Student: The target is FliS, a flagellar secretion chaperone from Clostridia: MQNPYEKYRQQSVMTMTQGDMISLLYSELGDRLGKGLICLENKDYEGCNTAFKKAQEILTHLTATLDRKYEVADKLAALYDFFKYQIIQSNIRKEAGPVEEILPMIKELQEVFVQADKQVRIENSVG

The starting design is an antibody Fv: VH: EVQLVQSGAEVKKPGASVKVSCKASGYNIIILAIHWVRQAPGQGLEWIGGINLLLDKIIYRRKFQGRVTMTADTSTSTVYMELSSLRSEDTAVYYCARIRISESSYWGQGTLVTVSS VL: DVQVTQSPSSLSASVGDRVTITCRSSQSILDDDDDASYSWYLHKPGKAPQLLIYEVSNRASGVPDRFSGSGSGTDFTLTISSLQPEDFATYYCMQQLGYRLTFGQGTKVEIK

Here is the predicted structure of the unmutated complex.
């Protein structure tokens, strides 16, 4: 007889929701931008460039994985393009402003997905 | 820096409608989840409803269902709350707010709506 | 709709006093407290509400260490360890459950 705990543990790892994955990517995006800003403040322009390029890679991945059947995907693609533009401007100009502008927007998006995921769980639990 | 700036005070008669505006600056309104909260004189804070433009979701507190309409104009970064069939007990200060479950929240300055005969 | 009840409705205190305000949700969340989020707000006449505590126990940016939050299940507490002159205000707890918000009725903290 299999261990019921092992079955649930394996299922948990294998059933990580799309919302959880998006939230992890947004957290990594925020972390890379934050590191880039610290590097910029310290005039470590090579470190800043490395961090901001990683942030752009995350945004490219987020854009590439959108299901374009949905109207929200077009809205998100436009936002991700704006975020990439602001990262590039911050890096070219060696100024924190453009990245400081988008960080709260990224946190807002993360909360939107967290709350949407919570709402689905509430609805499914009949609670 | 996020700012929410509301329209000015309104005086209305019972049975009329009021439409309060809330203009956002500092970030793109399309990602906003904007809530409306009011406080009647001598009373506590009361949630009216919220709008999320990204997800195309509008939720009203059941008490206000049928009397409240929330809309937005993305070209001007403005959200609106319209309350119809006004009564004297609708006299309150009305706030728009970005309420987060994380480290910050942003509130408009409030709009006094007075309903009197 | 969920009801959120604060206690006391008002209190009188002196500068330097320890103040405790409690908040109770009417709805028992059967399986997972993570589905609801609890916050505390400070509200003074003529000003917008100000976030003090989010997610039960985290201080919002710029909020002094004298403010702390705690609790679990349906019972939550705001504590002001040493009341200051600027702390005389009305305090609200707030539950967010999915997209819906519910405020407590408020607790007015007045100077003795």
């Amino acid at each position: 007889m299999q261990n019921p705990y092992e079955k649930y543990r394996q299922q948990s790892v294998m059933t990580m929701t799309q919302g959880d994955m998006i939230s992890l990517l947004y957290s990594e995006l925020g972390d890379r931008l934050g590191k880039g800003l610290i590097c910029l403040e310290n005039k470590d322009y090579e470190g800043c460039n490395t961090a901001f390029k990683k942030a752009q890679e995350i945004l490219t991945h987020l854009t590439a994985t959108l299901d374009r059947k949905y109207e929200v995907a077009d809205k998100l693609a436009a936002l991700y393009d704006f975020f990439k533009y602001q990262i590039i401007q911050s890096n070219i100009r060696k100024e924190a402003g453009p990245v400081e502008e988008i960080l709260p927007m990224i946190k807002e998006l993360q909360e939107v997905f967290v709350q949407a995921d919570k709402q689905v769980r509430i609805e499914n639990s009949v609670g | 820096e996020v700012q929410l700036v509301q329209s000015g005070a309104e005086v209305k008669k019972p049975g009329a409608s009021v439409k309060v505006s809330c203009k956002a600056s500092g970030y793109n309104i399309i990602i906003l989840a904007i809530h409306w909260v009011r406080q009647a004189p001598g009373q506590g804070l009361e949630w009216i409803g919220g709008i999320n433009l990204l997800l195309d979701k509008i939720i009203y507190r059941r008490k206000f269902q049928g009397r409240v309409t929330m809309t937005a104009d993305t070209s001007t970064s403005t959200v609106y709350m319209e309350l119809s069939s006004l009564r004297s007990e609708d006299t309150a200060v009305y706030y728009c707010a970005r309420i987060r479950i994380s480290e910050s929240s942003y509130w408009g300055q409030g709009t006094l709506v007075t309903v009197s005969s | 709709d969920v009801q959120v009840t604060q206690s006391p409705s008002s209190l009188s205190a002196s500068v330097g006093d320890r103040v405790t305000i409690t908040c109770r949700s009417s709805q028992s969340i059967l399986d997972d407290d993570d589905d609801a989020s609890y916050s505390w707000y400070l509200h003074k006449p003529g000003k917008a509400p100000q976030l003090l505590i989010y997610e039960v126990s985290n201080r919002a940016s710029g909020v002094p260490d004298r403010f702390s939050g705690s609790g679990s299940g349906t019972d939550f507490t705001l504590t002001i360890s040493s009341l200051q002159p600027e702390d005389f205000a009305t305090y609200y707890c707030m539950q967010q459950l999915g997209y819906r918000l519910t405020f407590g009725q408020g607790t007015k903290v007045e100077i003795k």

How does it sit?

Tutor: It lies across the target's helices. VH Ile31 rests on target Leu79, Met105 and Glu108, and VH Leu54 on target Val72, Lys75 and Leu76. VH arginines pair with target Glu108 and Glu111, while VL loops reach from target Gln115 to Ile122. All structures and binding changes here are computational predictions, not observations. Numbering is sequential along each chain, and residues without VH or VL belong to the target.

Student: What happens with VH Leu32Lys and VL Leu97Lys?

Tutor: The first leucine grazes Glu108, and the second rests on Ile122. The modelled interaction gets much weaker, with no reliable pose. Charge beside Ile122 may be costly, but either substitution could be responsible.

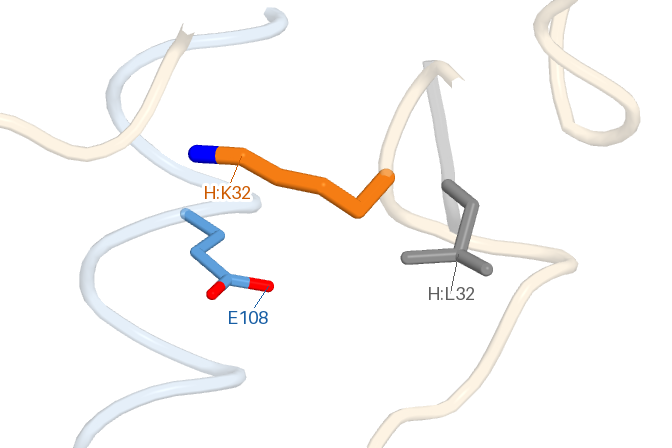
VH Leu32Lys beside Glu108, with the old side chain gray, the new one orange and target residues blue. Throughout, dashed lines are the polar contacts of just the one model drawn; the text goes by what most predictions agree on, which may be fewer bonds.

Student: And VH Leu53Ile?

Tutor: This leucine makes a backbone hydrogen bond to Lys75. The substitution is predicted to be neutral, so the starting design remains the incumbent, our best so far. That bond disappears, as do the salt bridges from VH Asp56 to Lys75 and VH Arg98 to Glu111. Relief of repulsion between VH Asp56 and Glu71 may compensate.

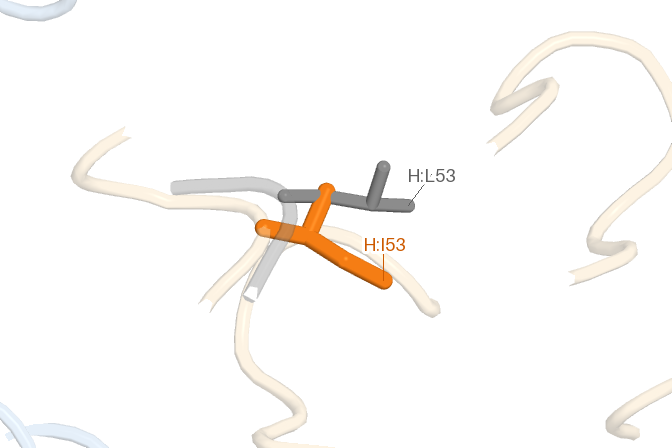
VH Leu53Ile, with no target residue near enough to draw.

Student: What about VH Ile101Val?

Tutor: The isoleucine brushes Glu111, Gln115 and Lys118. The mutant comes out level in the prediction and is not kept. Valine packs against Glu111 and makes a backbone hydrogen bond to it, so the extra methyl group seems dispensable.

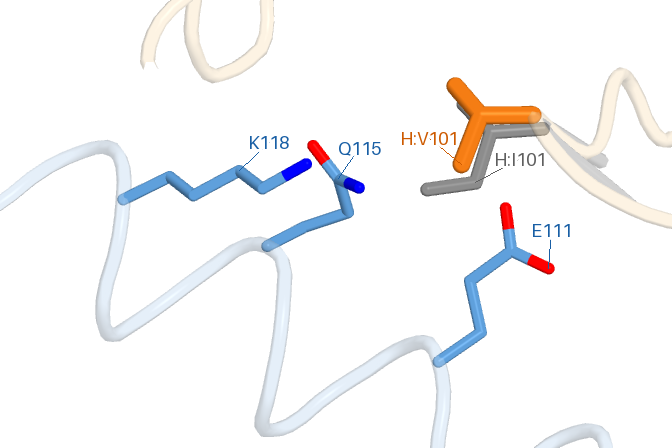
VH Ile101Val with Glu111, Gln115 and Lys118.

Student: VH Leu32His together with VH Leu54Glu?

Tutor: VH Leu32 skims Glu108, while VH Leu54 nestles against Val72, Lys75 and Leu76. The modelled interface deteriorates sharply, leaving no trustworthy pose. A carboxylate probably suits that greasy patch poorly, though the histidine may contribute.

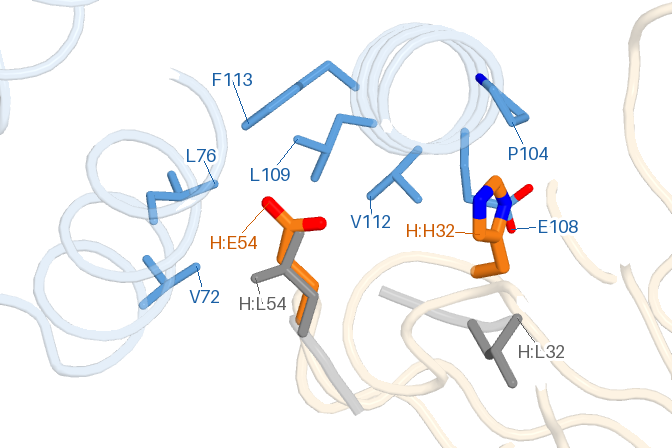
VH Leu54Glu and VH Leu32His laid onto the incumbent's pose, near Val72, Leu76, Glu108 and Val112.

Student: How about VH Ile30Thr with VH Leu54Gly?

Tutor: The isoleucine just reaches Lys75, and the leucine covers that same patch. This mutant falls far behind in the prediction and has no dependable placement. Both substitutions remove hydrocarbon, so lost packing is a plausible cause.

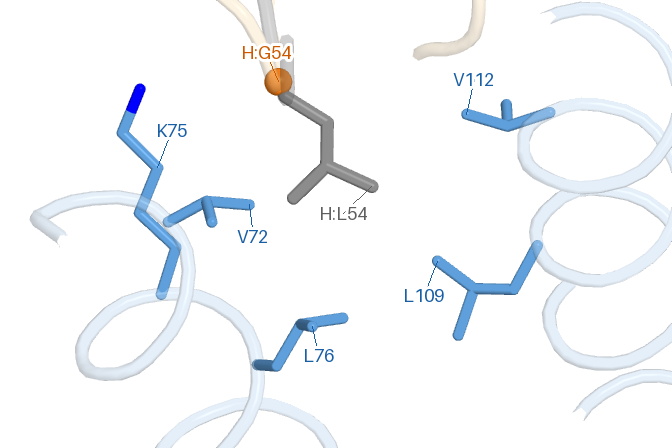
VH Leu54Gly laid onto the incumbent's pose, near Val72, Lys75 and Leu76.

Student: VL Gln96Leu with VL Arg100Ile?

Tutor: The glutamine grazes Gln115, and the arginine has no consistent partner. The modelled interaction gets stronger, making this the incumbent. VL Leu96 packs against Gln115, VL Ile100 brushes Gln119, and VL Leu30 and VL Asp35 gain contacts with Arg121 and Lys118, respectively. Added packing or removal of a charge could explain the gain.

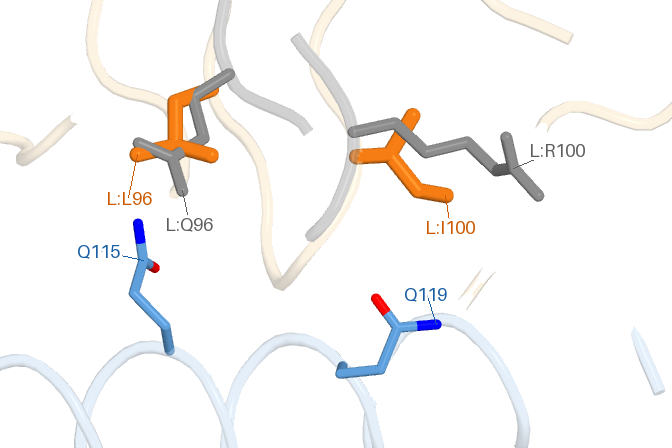
VL Gln96Leu and VL Arg100Ile with Gln115 and Gln119.

Student: What does VH Leu32Ser do?

Tutor: The leucine makes only glancing contact with Glu108. The substitution is predicted to be beneficial and is carried forward. Serine hydrogen-bonds to Glu108, and several binder residues now reach Met1, although VH Arg100 loses a salt bridge to Glu108. The hydroxyl may help, or leucine may simply fit awkwardly here.

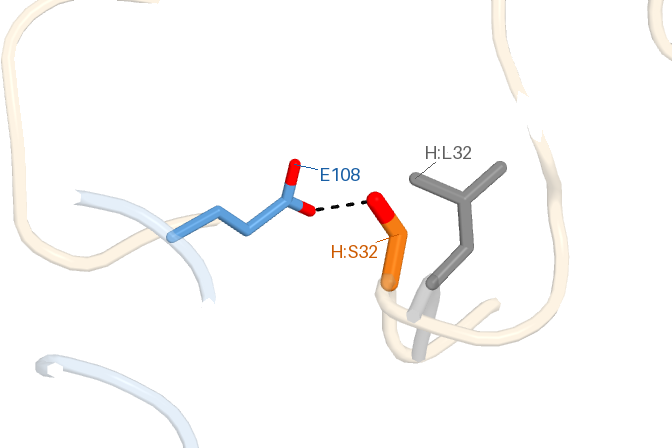
VH Leu32Ser beside Glu108.

Student: And VL Gly98Leu plus VL Tyr99Lys?

Tutor: The glycine makes a backbone hydrogen bond to Gln115. The tyrosine lies against Met1, Gln115, Ala116 and Gln119, with hydrogen bonds to Gln119 and the backbone of Val112. The pair is predicted to be strongly deleterious, and no convincing pose emerges. Crowding at the glycine site and loss of the ring are both plausible causes.

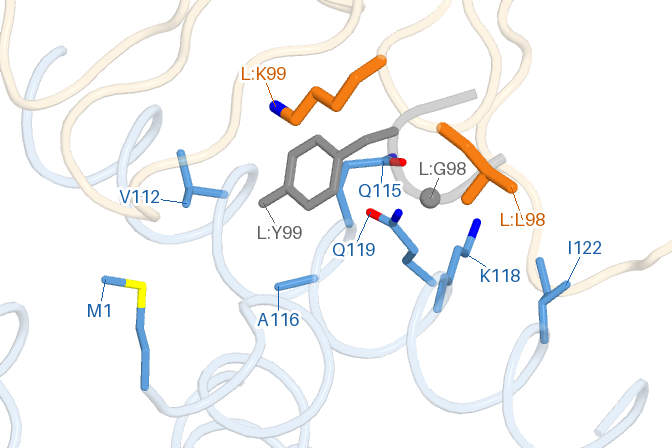
VL Tyr99Lys and VL Gly98Leu near Val112, Gln115, Ala116 and Gln119.

Student: VH Leu53His with VL Tyr99Gln?

Tutor: The leucine has its backbone bond to Lys75, and the tyrosine sits as just described. The modelled interaction gets far weaker. Backbone bonds to Lys75 and Gln119 survive, but glutamine loses the ring's packing and the bond to Val112. That points toward the tyrosine's loss without isolating it.

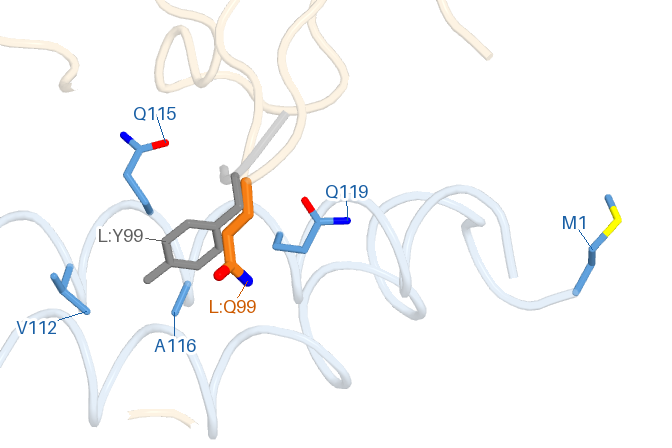
VL Tyr99Gln with Met1, Val112, Gln115, Ala116 and Gln119.

Student: What of VH Ser32Ile with VL Tyr99Phe?

Tutor: The serine hydrogen-bonds to Glu108, and the tyrosine to Val112's backbone. The prediction is essentially unchanged, and the incumbent stays. Both bonds vanish, yet phenylalanine still covers Gln115, Ala116 and Gln119. The ring appears to matter more than either hydroxyl.

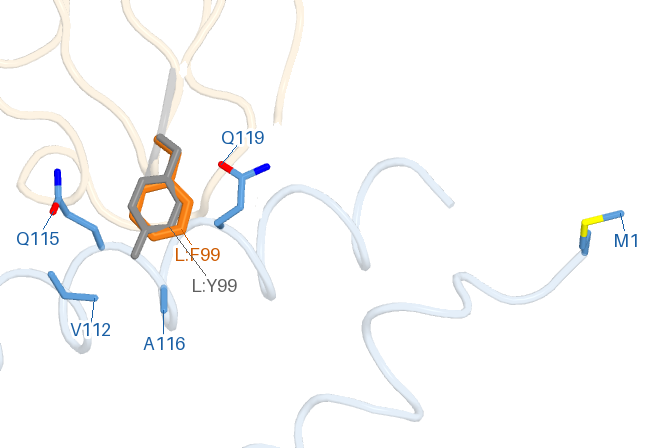
VL Tyr99Phe with Met1, Val112, Gln115, Ala116 and Gln119.

Student: VH Arg100Tyr and VL Leu97Tyr?

Tutor: The arginine lies along Glu108 and Glu111, forming a salt bridge with the latter, while the leucine meets Ile122. The mutant comes out behind in the prediction. VH Tyr100 touches Glu111 without pairing charges, and VL Tyr97 contacts Lys118 and Ile122. The lost bridge may outweigh the added contact.

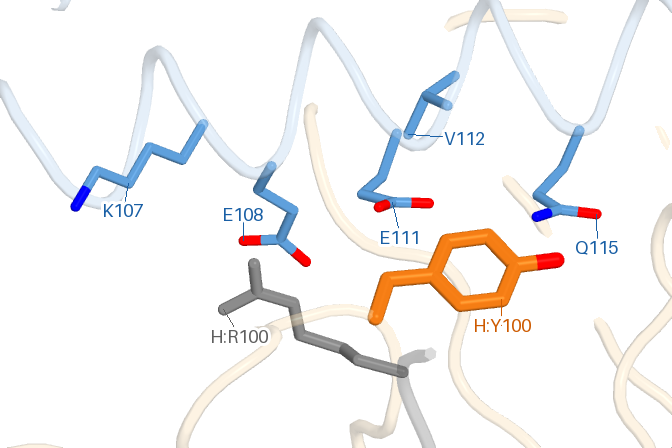
VH Arg100Tyr near Lys107, Glu108 and Glu111.

Student: How do VH Ile59Leu and VH Ile101Tyr fare?

Tutor: The first isoleucine rests on Gln119. The second contacts Gln115 and Glu111, with a backbone hydrogen bond to the glutamate. The modelled interface deteriorates. Leucine scarcely reaches Gln119, and tyrosine keeps the packing but loses the bond, suggesting a poorer fit at one or both sites.

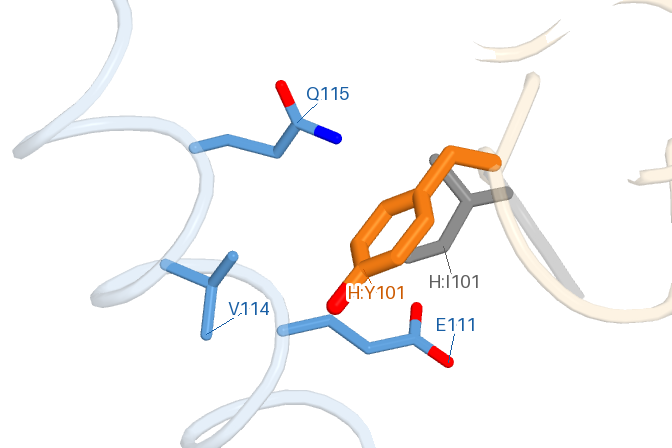
VH Ile101Tyr with Glu111, Val114 and Gln115.

Student: VH Ser102Asn with VL Ala36Val?

Tutor: In the incumbent, the serine only brushes Glu111, and the alanine Lys118. The combination is predicted to be highly deleterious. Asparagine gains a hydrogen bond to Glu111 while VH Ile101 loses its own, and some Met1 packing goes. These contacts do not readily explain so large a drop.

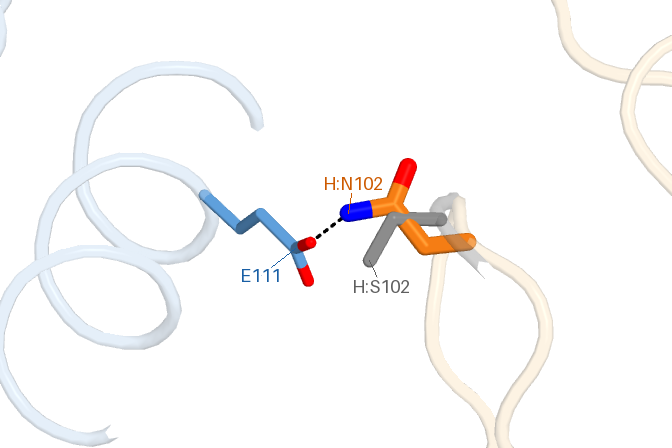
VH Ser102Asn beside Glu111.

Student: And VH Ser32Ile with VH Leu54Asn?

Tutor: The serine bonds to Glu108, and the leucine covers Val72, Lys75 and Leu76. The modelled interaction gets much weaker, with no credible pose. Since VH Ser32Ile is tolerated in another pairing, the polar amide on a hydrophobic patch is the likelier cause.

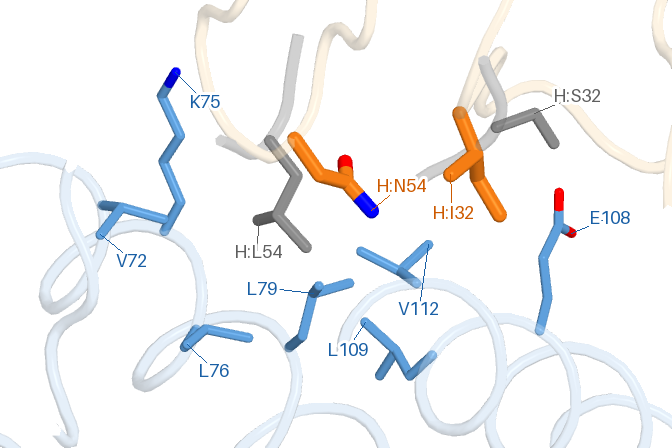
VH Leu54Asn and VH Ser32Ile laid onto the incumbent's pose, near Val72, Lys75, Leu76 and Glu108.

Student: VH Leu55Gln plus VL Leu97Lys?

Tutor: The first leucine touches Met1 and Val112, the second Ile122. The mutant lands far behind in the prediction and cannot be placed reliably. Both substitutions offer polar groups to nonpolar partners, which probably makes burial costly.

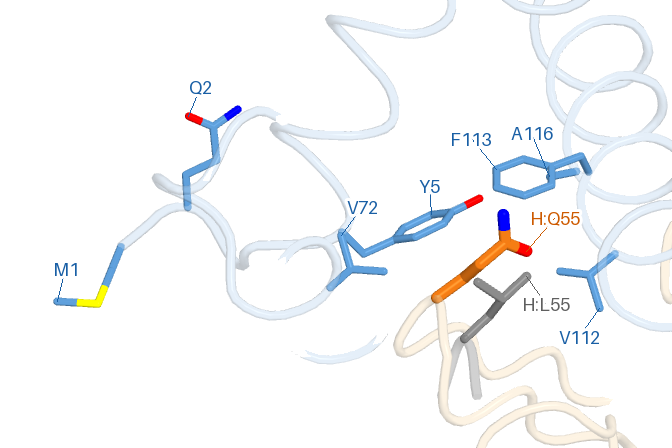
VH Leu55Gln near Met1, Val72, Val112 and Phe113.

Student: What about VH Leu54Thr alone?

Tutor: Again the leucine starts on Val72, Lys75 and Leu76. The modelled interaction gets weaker. Threonine contacts Val112 instead, and VH Leu53 loses its bond to Lys75, though VH Leu55 gains Phe113. Threonine seems too short and polar to replace leucine.

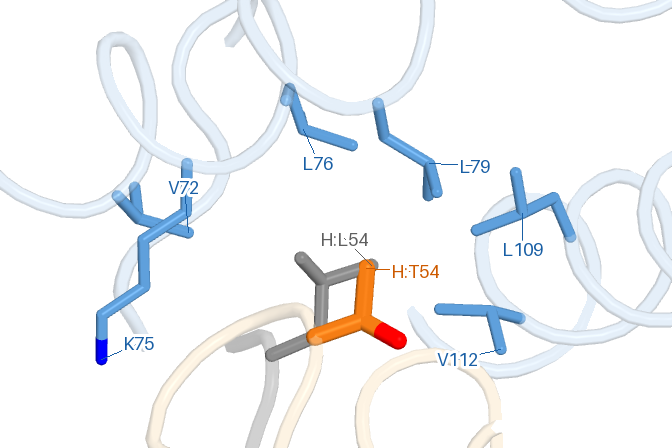
VH Leu54Thr near Val72, Lys75, Leu76 and Val112.

Student: VH Asn52Val with VL Leu96Gln?

Tutor: The asparagine skims Val112, and the leucine now only grazes Gln115. The modelled interface improves, and this becomes the incumbent. Both new residues touch those partners just as lightly. Elsewhere, VH Ile30 gains Lys75 and Leu79, and VH Leu54 gains Phe113, while some Met1 contacts and VL Gly98's bond to Gln115 go. Valine may help seat the neighbouring loops, but its effect is not isolated.

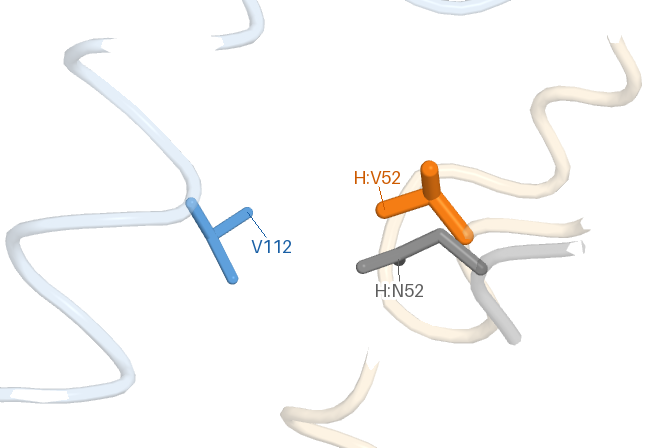
VH Asn52Val beside Val112.

Student: Which design is best overall?

Tutor: This last incumbent, which comes out far ahead of the start in the prediction. It carries VH Leu32Ser, VH Asn52Val and VL Arg100Ile, with VL Gln96 restored: VH: EVQLVQSGAEVKKPGASVKVSCKASGYNIIISAIHWVRQAPGQGLEWIGGIVLLLDKIIYRRKFQGRVTMTADTSTSTVYMELSSLRSEDTAVYYCARIRISESSYWGQGTLVTVSS VL: DVQVTQSPSSLSASVGDRVTITCRSSQSILDDDDDASYSWYLHKPGKAPQLLIYEVSNRASGVPDRFSGSGSGTDFTLTISSLQPEDFATYYCMQQLGYILTFGQGTKVEIK

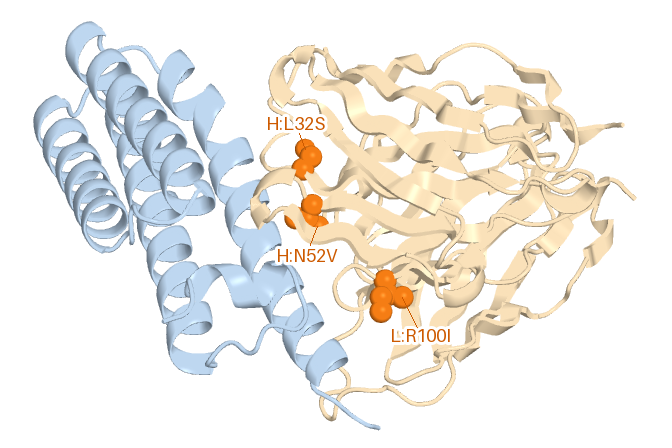
The whole final complex, with the target pale blue, the binder pale orange and side chains that differ from the start as orange spheres.

Student: So what does this target want from a binder?

Tutor: The predictions favor hydrophobic packing flanked by matched charges. The clearest case is VH Leu54, against Lys75, Leu76 and Phe113. Paired substitutions also suggest an aromatic ring at VL 99 over Gln115, Ala116 and Gln119, leucines at VH 55 and VL 97 for Val112 and Ile122, and arginine at VH 100 for Glu111. Serine outperforms leucine at VH 32, although its hydrogen bond seems optional, and isoleucine or valine suits VH 101. VH Val52 and VL Ile100 belong to favorable pairs, with their individual effects unknown.

The predictions disfavor shrinking VH Leu54 or making the hydrophobic anchors polar or charged. More tentatively, they argue against extra bulk at VH 101, VH 102, VL 36 and VL 98.